# Redesigning a nanobody against a winged helix regulator

The target is a winged helix family transcriptional regulator from unclassified Nocardioides, possibly a single domain of it.

Target sequence: MIEVQEIRLDPDARRTWRGDDEVVLSRKEFDLVHCLMVHAGDIVSRDDLMREVWHTTFWTSSKTIDVHLGWVRRKLGDDSRHPHLITTVRGQGLRFETQDHRVPG

Starting nanobody, numbered sequentially like the target: QVQLVETGGGLVQPGGSLKLSCAASGSIFPIDDAGWYRQAPGKQRELVATMNDFGDTYSEDSVKGRFTISRDNAKNTVYLQMNSLKPEDTAVYYCNADFEGLPPVDYWGQGTQVTVSS

Here is the predicted structure of the unmutated complex.
Amino acid sequence: MIEVQEIRLDPDARRTWRGDDEVVLSRKEFDLVHCLMVHAGDIVSRDDLMREVWHTTFWTSSKTIDVHLGWVRRKLGDDSRHPHLITTVRGQGLRFETQDHRVPG
Amino acid sequence: QVQLVETGGGLVQPGGSLKLSCAASGSIFPIDDAGWYRQAPGKQRELVATMNDFGDTYSEDSVKGRFTISRDNAKNTVYLQMNSLKPEDTAVYYCNADFEGLPPVDYWGQGTQVTVSS
Repeated sequence: MIEVQEIRLDPDARRTWRGDDEVVLSRKEFDLVHCLMVHAGDIVSRDDLMREVWHTTFWTSSKTIDVHLGWVRRKLGDDSRHPHLITTVRGQGLRFETQDHRVPG
Repeated sequence: QVQLVETGGGLVQPGGSLKLSCAASGSIFPIDDAGWYRQAPGKQRELVATMNDFGDTYSEDSVKGRFTISRDNAKNTVYLQMNSLKPEDTAVYYCNADFEGLPPVDYWGQGTQVTVSS
């Protein structure tokens, strides 16, 4: 069981919760969130995400990461413009934040 | 061993339509996430459309409104309906998917050629 902020994730059962509410993620969405939460607070590069989540040996396109991130943010309640859970670090990758840095109100 | 087989490509006039199919052969496991990519000569493979098992879809801006991804779970098949085709849509179209209950690796088809004559 991994817990970061209001998100809890069970890798063995492949289940995810936002607070008390279970969130049903697709297989790739779960793997993306799992990879980021294992490395919470650290940047995970786009190349590492393609390797770890998509297991691709073809021409890599990180666009699929952004598509799935958009779906993940909607399901987890993370604002894409001012996220508190998953930050896009331009030119470097993605980071699951360990603390909610949003301004109150 | 699971194989994805794309069909439905061909030569078509500008403004025409094609429907691509991507069937999972050799698998009793349902398709989970699926997508269509394309690669024109001398270009990188680019995402065209993708769909998760909940029916969420995405299409690239260059094809939005013209191409529609869909699936038939009973046939374990994913489709790409392509309307209002343009010469710039000419490419080899590849399907990819993963499968519920199989190891989390992506599976790719061998591709189907779509040619839109100018």

All structures and binding effects described here are computational predictions, and none has been measured.

## The CDR3 and CDR2 surfaces

If P104Y is introduced into the nanobody's CDR3, the predicted verdict for binding is no change. Tyr104 keeps the proline's backbone hydrogen bond to target His55 and adds packing against target Arg27 and His55. The added contact brings no evident gain, so the starting design remains the parent, the best design so far.

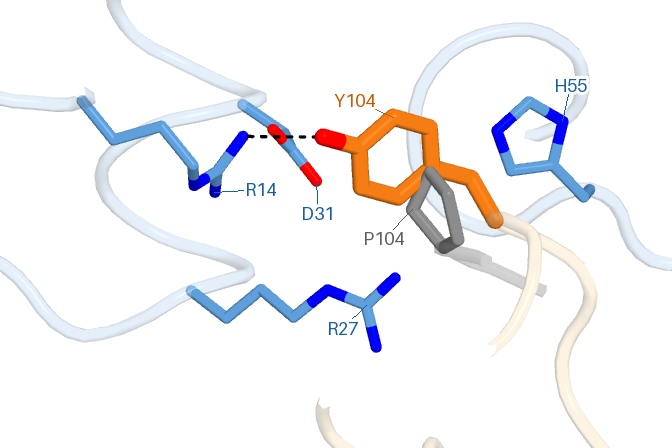
P104Y near target Arg27 and His55, with the old side chain gray, the new one orange and target residues blue. Here and below, any dashes link polar atoms that lie close in one sampled model; only those that persist from model to model count as bonds in the text.

The paired CDR2 replacements D53G and Y58V seem to hurt predicted binding. In the parent, Asp53 only grazes target Ser26, whereas Tyr58 hydrogen-bonds to target Lys63 and packs against Lys63 and Val67. The candidate cannot be placed reliably on the target. Valine lacks tyrosine's reach and glycine may loosen the loop, so either could be responsible.

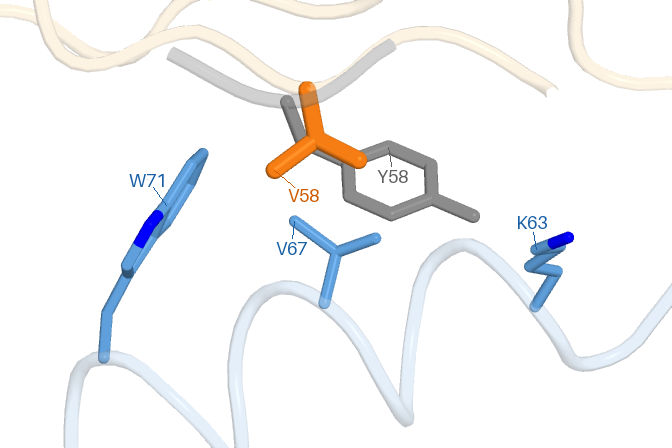
Y58V beside target Lys63, Val67 and Trp71.

With T50V in CDR2 and F99E in CDR3, the modelled complex holds about as well as before. Position 50 trades packing on target Trp71 for packing on Val67. Phe99 hardly meets target Arg27, while Glu99 hydrogen-bonds to it through the backbone. These exchanges yield no net benefit, and neither is kept.

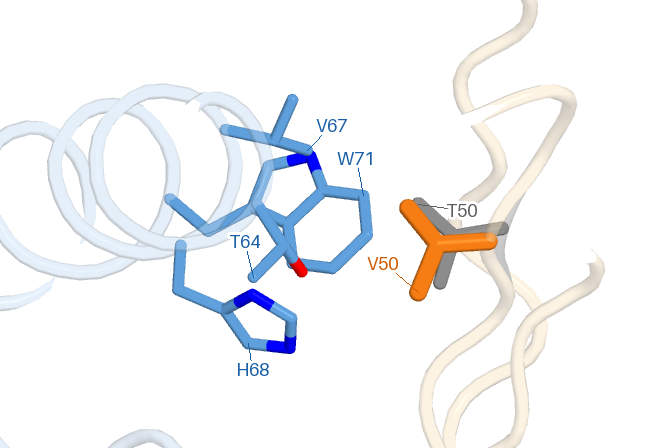
T50V among target Thr64, Val67, His68 and Trp71.

If V105L is introduced into CDR3, binding is expected to stay about the same. Val105 rests against target His55, but the longer leucine finds no steady contact. The valine's packing therefore appears to contribute little, and the parent stands.

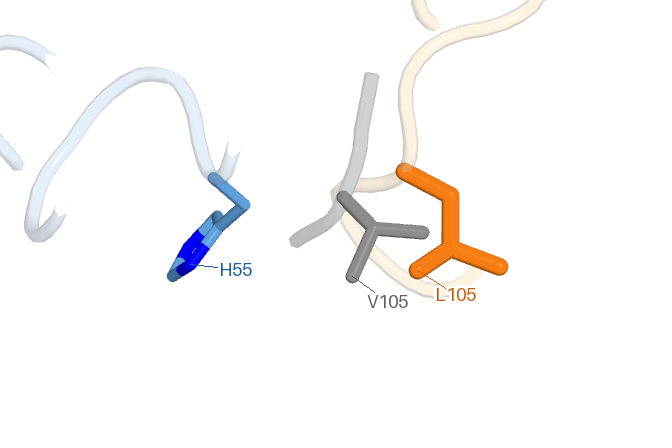
V105L near target His55.

## CDR2 and the helix bearing Arg74 and Lys75

The combination of D53N and D56E seems to help predicted binding. Asn53, like the aspartate before it, just brushes target Ser26. Glu56 preserves the packing on target Trp71 and the salt bridge to Arg74, and it now reaches Lys75 too, although it lies near the like-charged Glu29. Framework Trp108 also gains packing on target Thr60. Glutamate's extra length plausibly suits this basic patch, but the replacements are not separated. Both pass into the new parent.

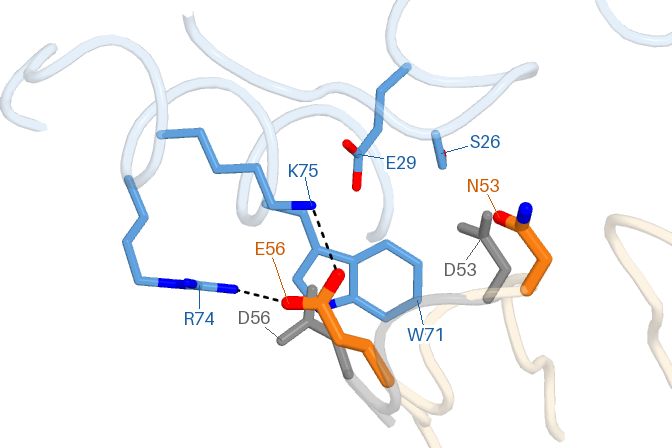
D56E and D53N with target Ser26, Glu29, Trp71, Arg74 and Lys75.

Owing to F54D, the modelled complex strengthens greatly. Phe54 lies against target Val24, Leu25 and Ser26, and Asp54 gives up that packing for a salt bridge to Lys75. In the nanobody's CDR1, Asp32 gains packing on target Ser26 and a hydrogen bond to the Arg27 backbone, while Asp33 hydrogen-bonds to Ser26. Framework Tyr37 and Arg45 lose contacts with the target stretch from Trp59 to Ser61.

Pairing a charge with the lysine appears to be worth more than covering the nearby loop with a ring, and the smaller residue may also let CDR1 settle closer. This candidate becomes the parent.

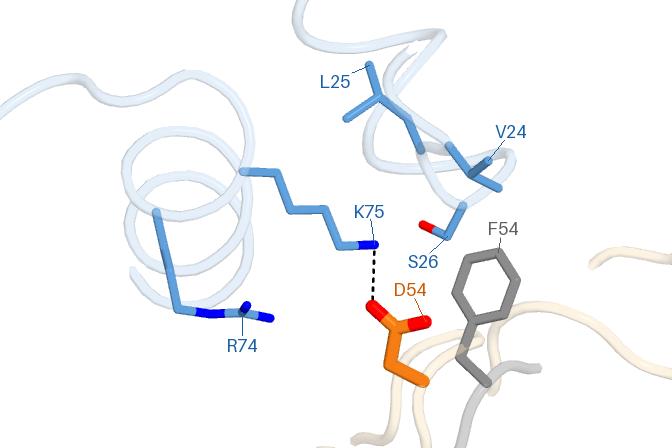
F54D with target Val24, Leu25, Ser26, Arg74 and Lys75.

## CDR1 and the segment from Ser26 to Lys28

If D32A in CDR1 and N96P in CDR3 are introduced, the predicted verdict is severe impairment. Ala32 still touches target Arg27, but loses the aspartate's hydrogen bond to that residue's backbone and its packing on Ser26. Pro96 cannot reproduce the hydrogen bond from Asn96 to target Lys28 and may also distort the loop. New contacts elsewhere, including a salt bridge from nanobody Asp98 to target Arg27, do not compensate. Either replacement could account for the loss.

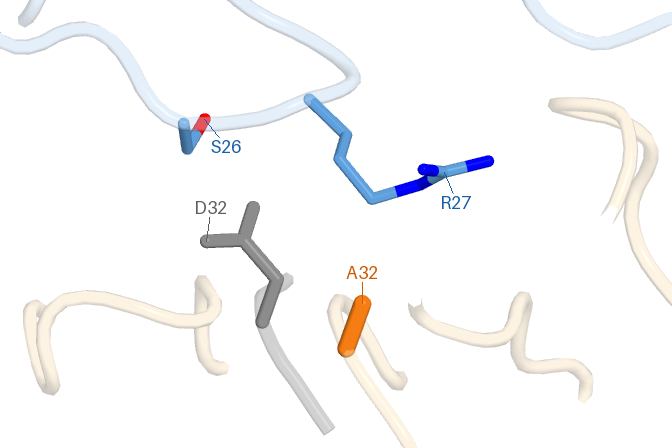
D32A beside target Ser26 and Arg27.

The D32L and Y58F pair seems to hurt predicted binding badly. Leu32 retains only the packing on target Arg27, and Phe58 stays on target Val67 but leaves Lys63. Nanobody Asp33 also loses its hydrogen bond to target His68. Both nonpolar replacements at position 32 forfeit the bond to the Arg27 backbone, which suggests that the carboxylate matters, though neither is tested alone.

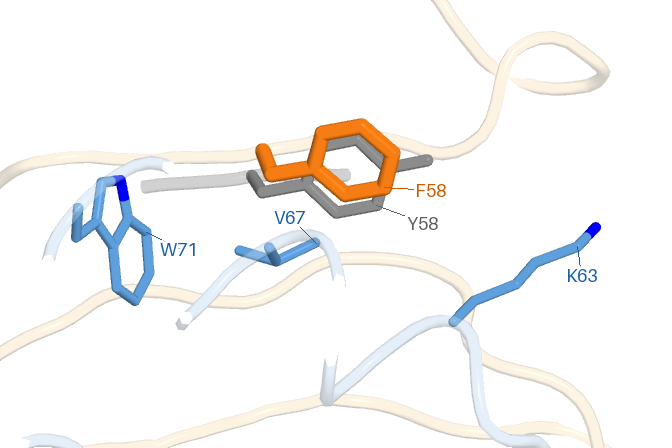
Y58F beside target Lys63, Val67 and Trp71.

## The CDR2 site between Glu29 and Trp71

Owing to N52W, the modelled complex weakens sharply. Asn52 hydrogen-bonds to target Glu29 while packing against Trp71, and with tryptophan in its place no dependable binding arrangement emerges. The indole is probably too large for a site that a small amide fills.

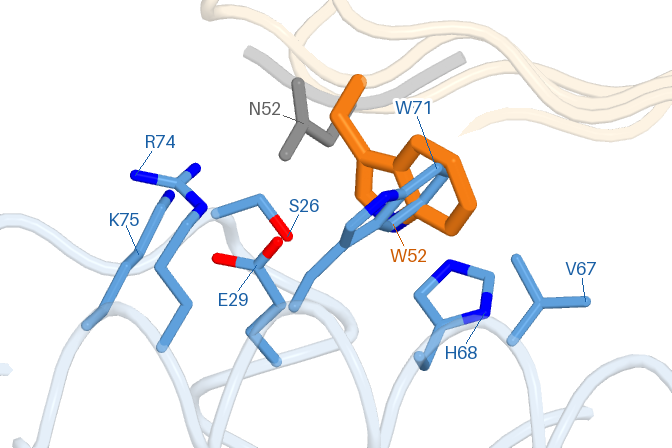
N52W laid onto the parent's pose, with target Glu29, His68, Trp71 and Lys75.

If N52W is introduced together with N53K, the prediction is again severe impairment, with no reliable placement on the target. In the present parent, Asn53 packs on target Ser26 and hydrogen-bonds to Lys75, which a lysine might repel. Because N52W is so damaging alone, however, this candidate says little about Lys53.

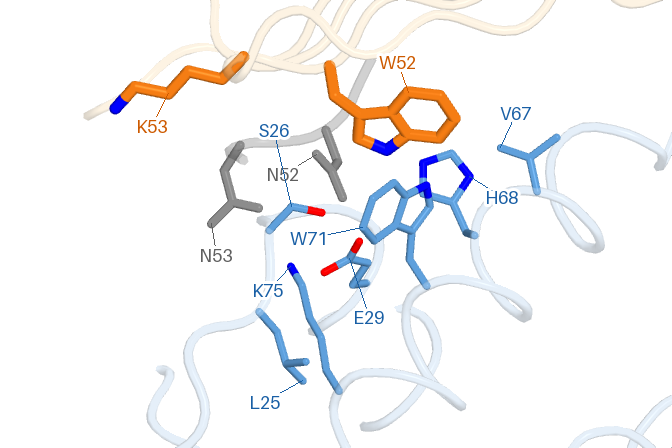
N52W and N53K with target Ser26, Glu29, Trp71 and Lys75.

## CDR3 opposite Arg27 and Lys28

The CDR3 replacements L102D and V105Y seem to help predicted binding. Leu102 makes a backbone hydrogen bond to target Arg27 and Val105 now only skims His55, yet neither new residue has a steady target contact. Instead, nanobody Asp106 regains the salt bridge to target Lys28 seen in the starting design and packs on His55. Nanobody Asp33 also leaves target Ser26 and the like-charged Glu29. The benefit may be indirect, through the shape or charge of the loop, and cannot be assigned to one replacement. Both are carried forward.

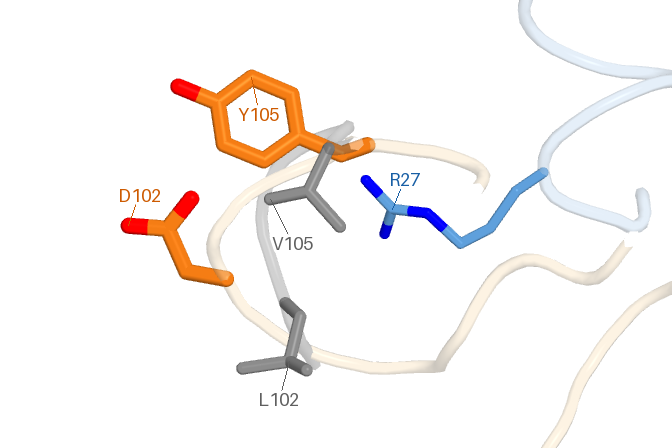
L102D and V105Y with target Arg27.

Owing to D98K, the modelled complex weakens drastically. Asp98 in CDR3 packs on target Arg27 and forms a salt bridge with Lys28, whereas the lysine candidate has no well-defined position on the target. Reversing the charge probably turns attraction to these basic residues into repulsion.

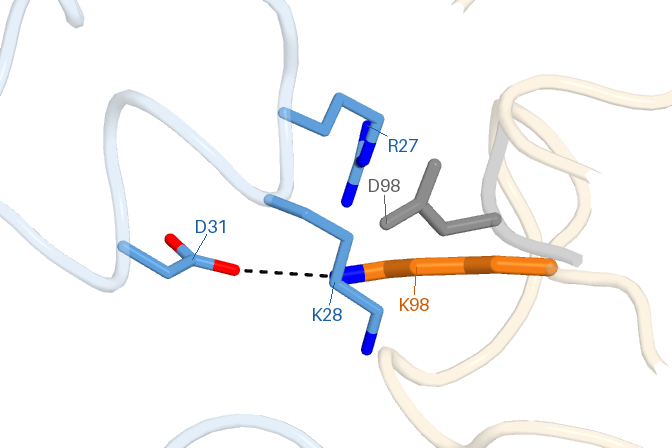
D98K with target Arg27, Lys28 and Asp31.

## CDR2 and its neighbours across the interface

If D33E and N52F are introduced, the predicted verdict is a large impairment. Glu33 keeps the hydrogen bond to target His68 but loses the packing on Lys28. Phe52 gives up the bond to target Glu29 and spreads over Thr64, Val67, His68 and Trp71. The whole nanobody shifts, and its Asp32 loses hold of target Ser26 and Arg27. As with tryptophan, bulk at position 52 may be to blame, although Glu33 could contribute.

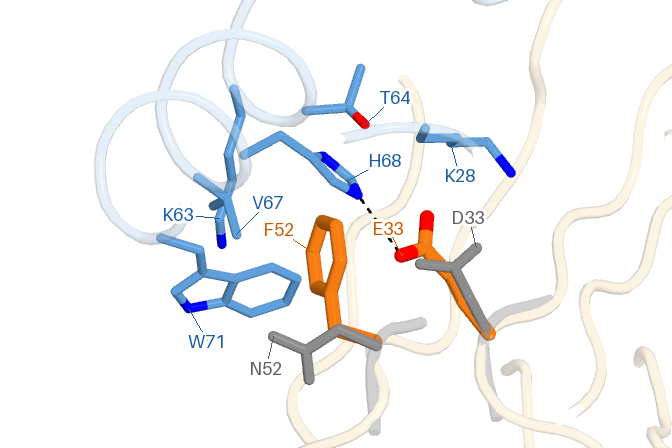
N52F and D33E with target Lys28, Thr64, Val67, His68 and Trp71, the old binder laid onto the new pose.

The N53S and D54L pair seems to hurt predicted binding severely. Ser53 makes no lasting contact, and Leu54 packs on target Val24, so both the hydrogen bond and the salt bridge from these positions to Lys75 disappear. In CDR1, Asp32 and Asp33 lose their bonds to the target's Arg27 backbone and His68, respectively. The result agrees with the earlier preference for aspartate over a hydrophobic residue at 54, though Ser53 may share the cost.

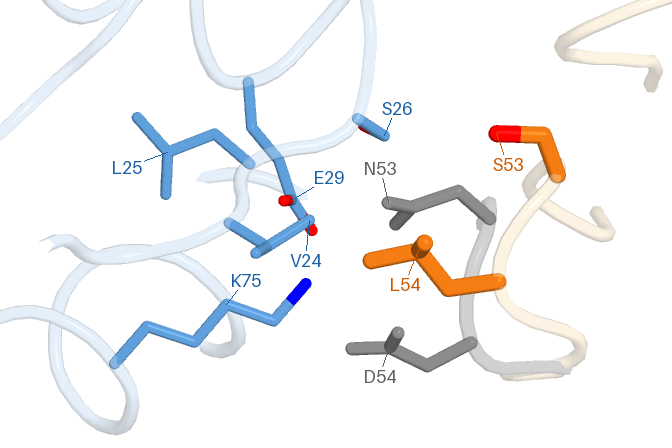
N53S and D54L with target Val24, Ser26, Glu29 and Lys75.

Owing to N52D, the modelled complex weakens. Asp52 still packs on target Trp71 and gains a salt bridge to Lys75, but the hydrogen bond to Glu29 gives way to an encounter between like charges. Nanobody Asp106 also loses its salt bridge to target Lys28. Since aspartate matches asparagine in size, the site appears to need a neutral hydrogen-bond donor as well as a compact shape.

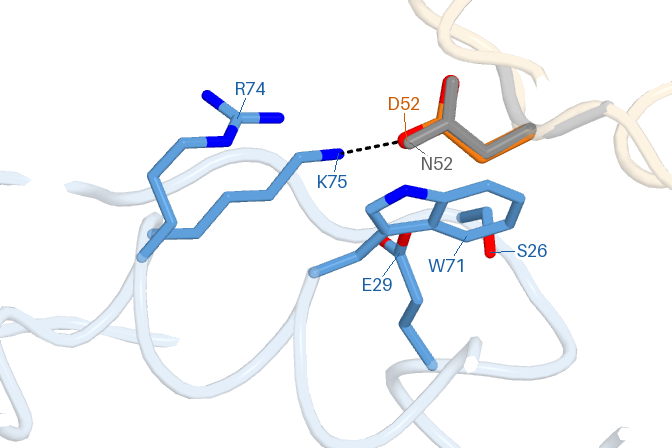
N52D with target Glu29, Trp71, Arg74 and Lys75.

If M51H and N53Q are introduced, binding is predicted to be impaired. Position 51 has only marginal contact with target Trp71 as either residue. Gln53 still packs on target Ser26 but misses the hydrogen bond to Lys75. The longer amide may be poorly aligned, or histidine may disturb the support for CDR2.

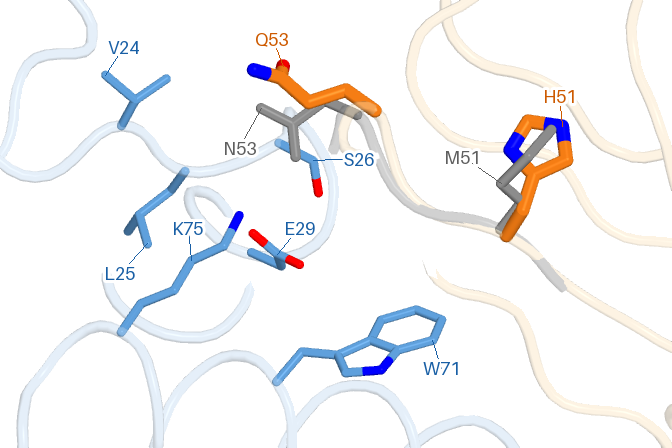
N53Q and M51H with target Ser26, Trp71 and Lys75.

## The edges of CDR3 and CDR2

The D106T replacement seems to hurt predicted binding. Asp106 forms a salt bridge with target Lys28 and packs against Trp54 and His55, and threonine offers only a hydrogen bond to the backbone of target Val53. Nanobody Asp33 picks up a salt bridge to Lys28, but this apparently cannot make up for the lost charge and packing.

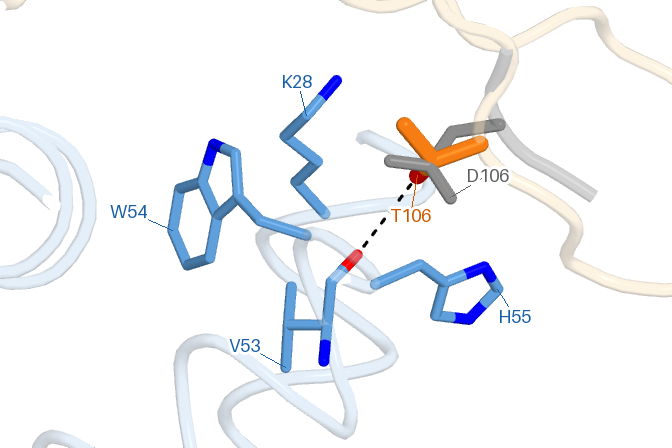
D106T with target Lys28, Val53, Trp54 and His55.

Owing to T57S in CDR2, the modelled complex weakens. Threonine and serine both sit at the very fringe of target Trp71, so the contacts do not explain the result. The parent is retained.

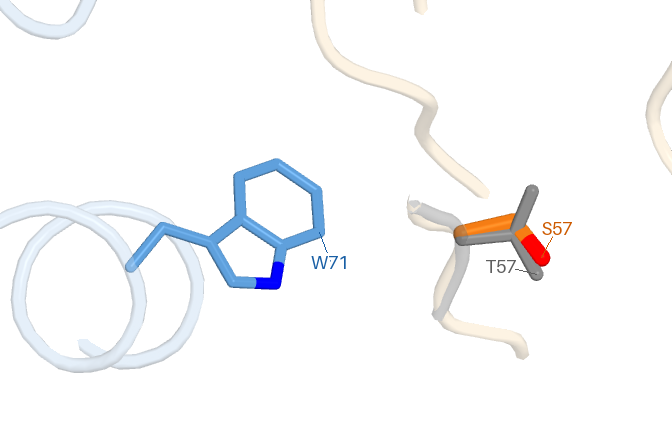
T57S near target Trp71.

## What the target asks of a binder

The best design carries D53N, F54D, D56E, L102D and V105Y. It is predicted to bind far better than the starting nanobody, and its interface is modelled with confidence.

Final sequence: QVQLVETGGGLVQPGGSLKLSCAASGSIFPIDDAGWYRQAPGKQRELVATMNNDGETYSEDSVKGRFTISRDNAKNTVYLQMNSLKPEDTAVYYCNADFEGDPPYDYWGQGTQVTVSS

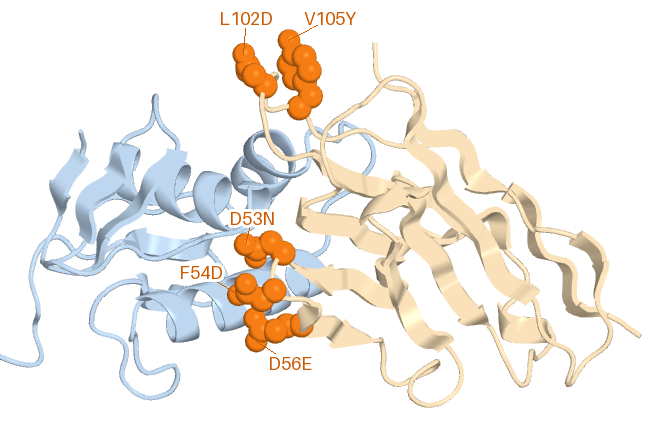
The whole final complex, with the target pale blue, the nanobody pale orange and side chains that differ from the start as orange spheres.

The predictions favor acidic side chains facing the target's two basic patches. Nanobody Asp54 and Glu56 pair with target Lys75 and Arg74, respectively, while Asp98 and Asp106 pair with target Lys28. Single replacements support the aspartates at 54, 98 and 106 directly.

Between these patches, the models favor a small neutral amide at nanobody position 52, bonding to target Glu29 and resting on Trp71. They also support keeping the nanobody's Asp32 against the target's Arg27 backbone, Asp33 at His68, Asn53 at Lys75, Asn96 at Lys28 and Tyr58 on Lys63 and Val67, although that evidence comes only from paired replacements. Thr57 is preferred to serine for reasons that remain unclear. Positions 104 and 105 tolerate the larger residues tried, and Asp102 with Tyr105 is favored despite making no steady contact.

The predictions argue against bulk or negative charge at 52, a hydrophobic residue at 54, positive charge at 98 and loss of the carboxylate at 106. On this surface, well-placed charges and hydrogen bonds appear to count for more than additional hydrophobic packing.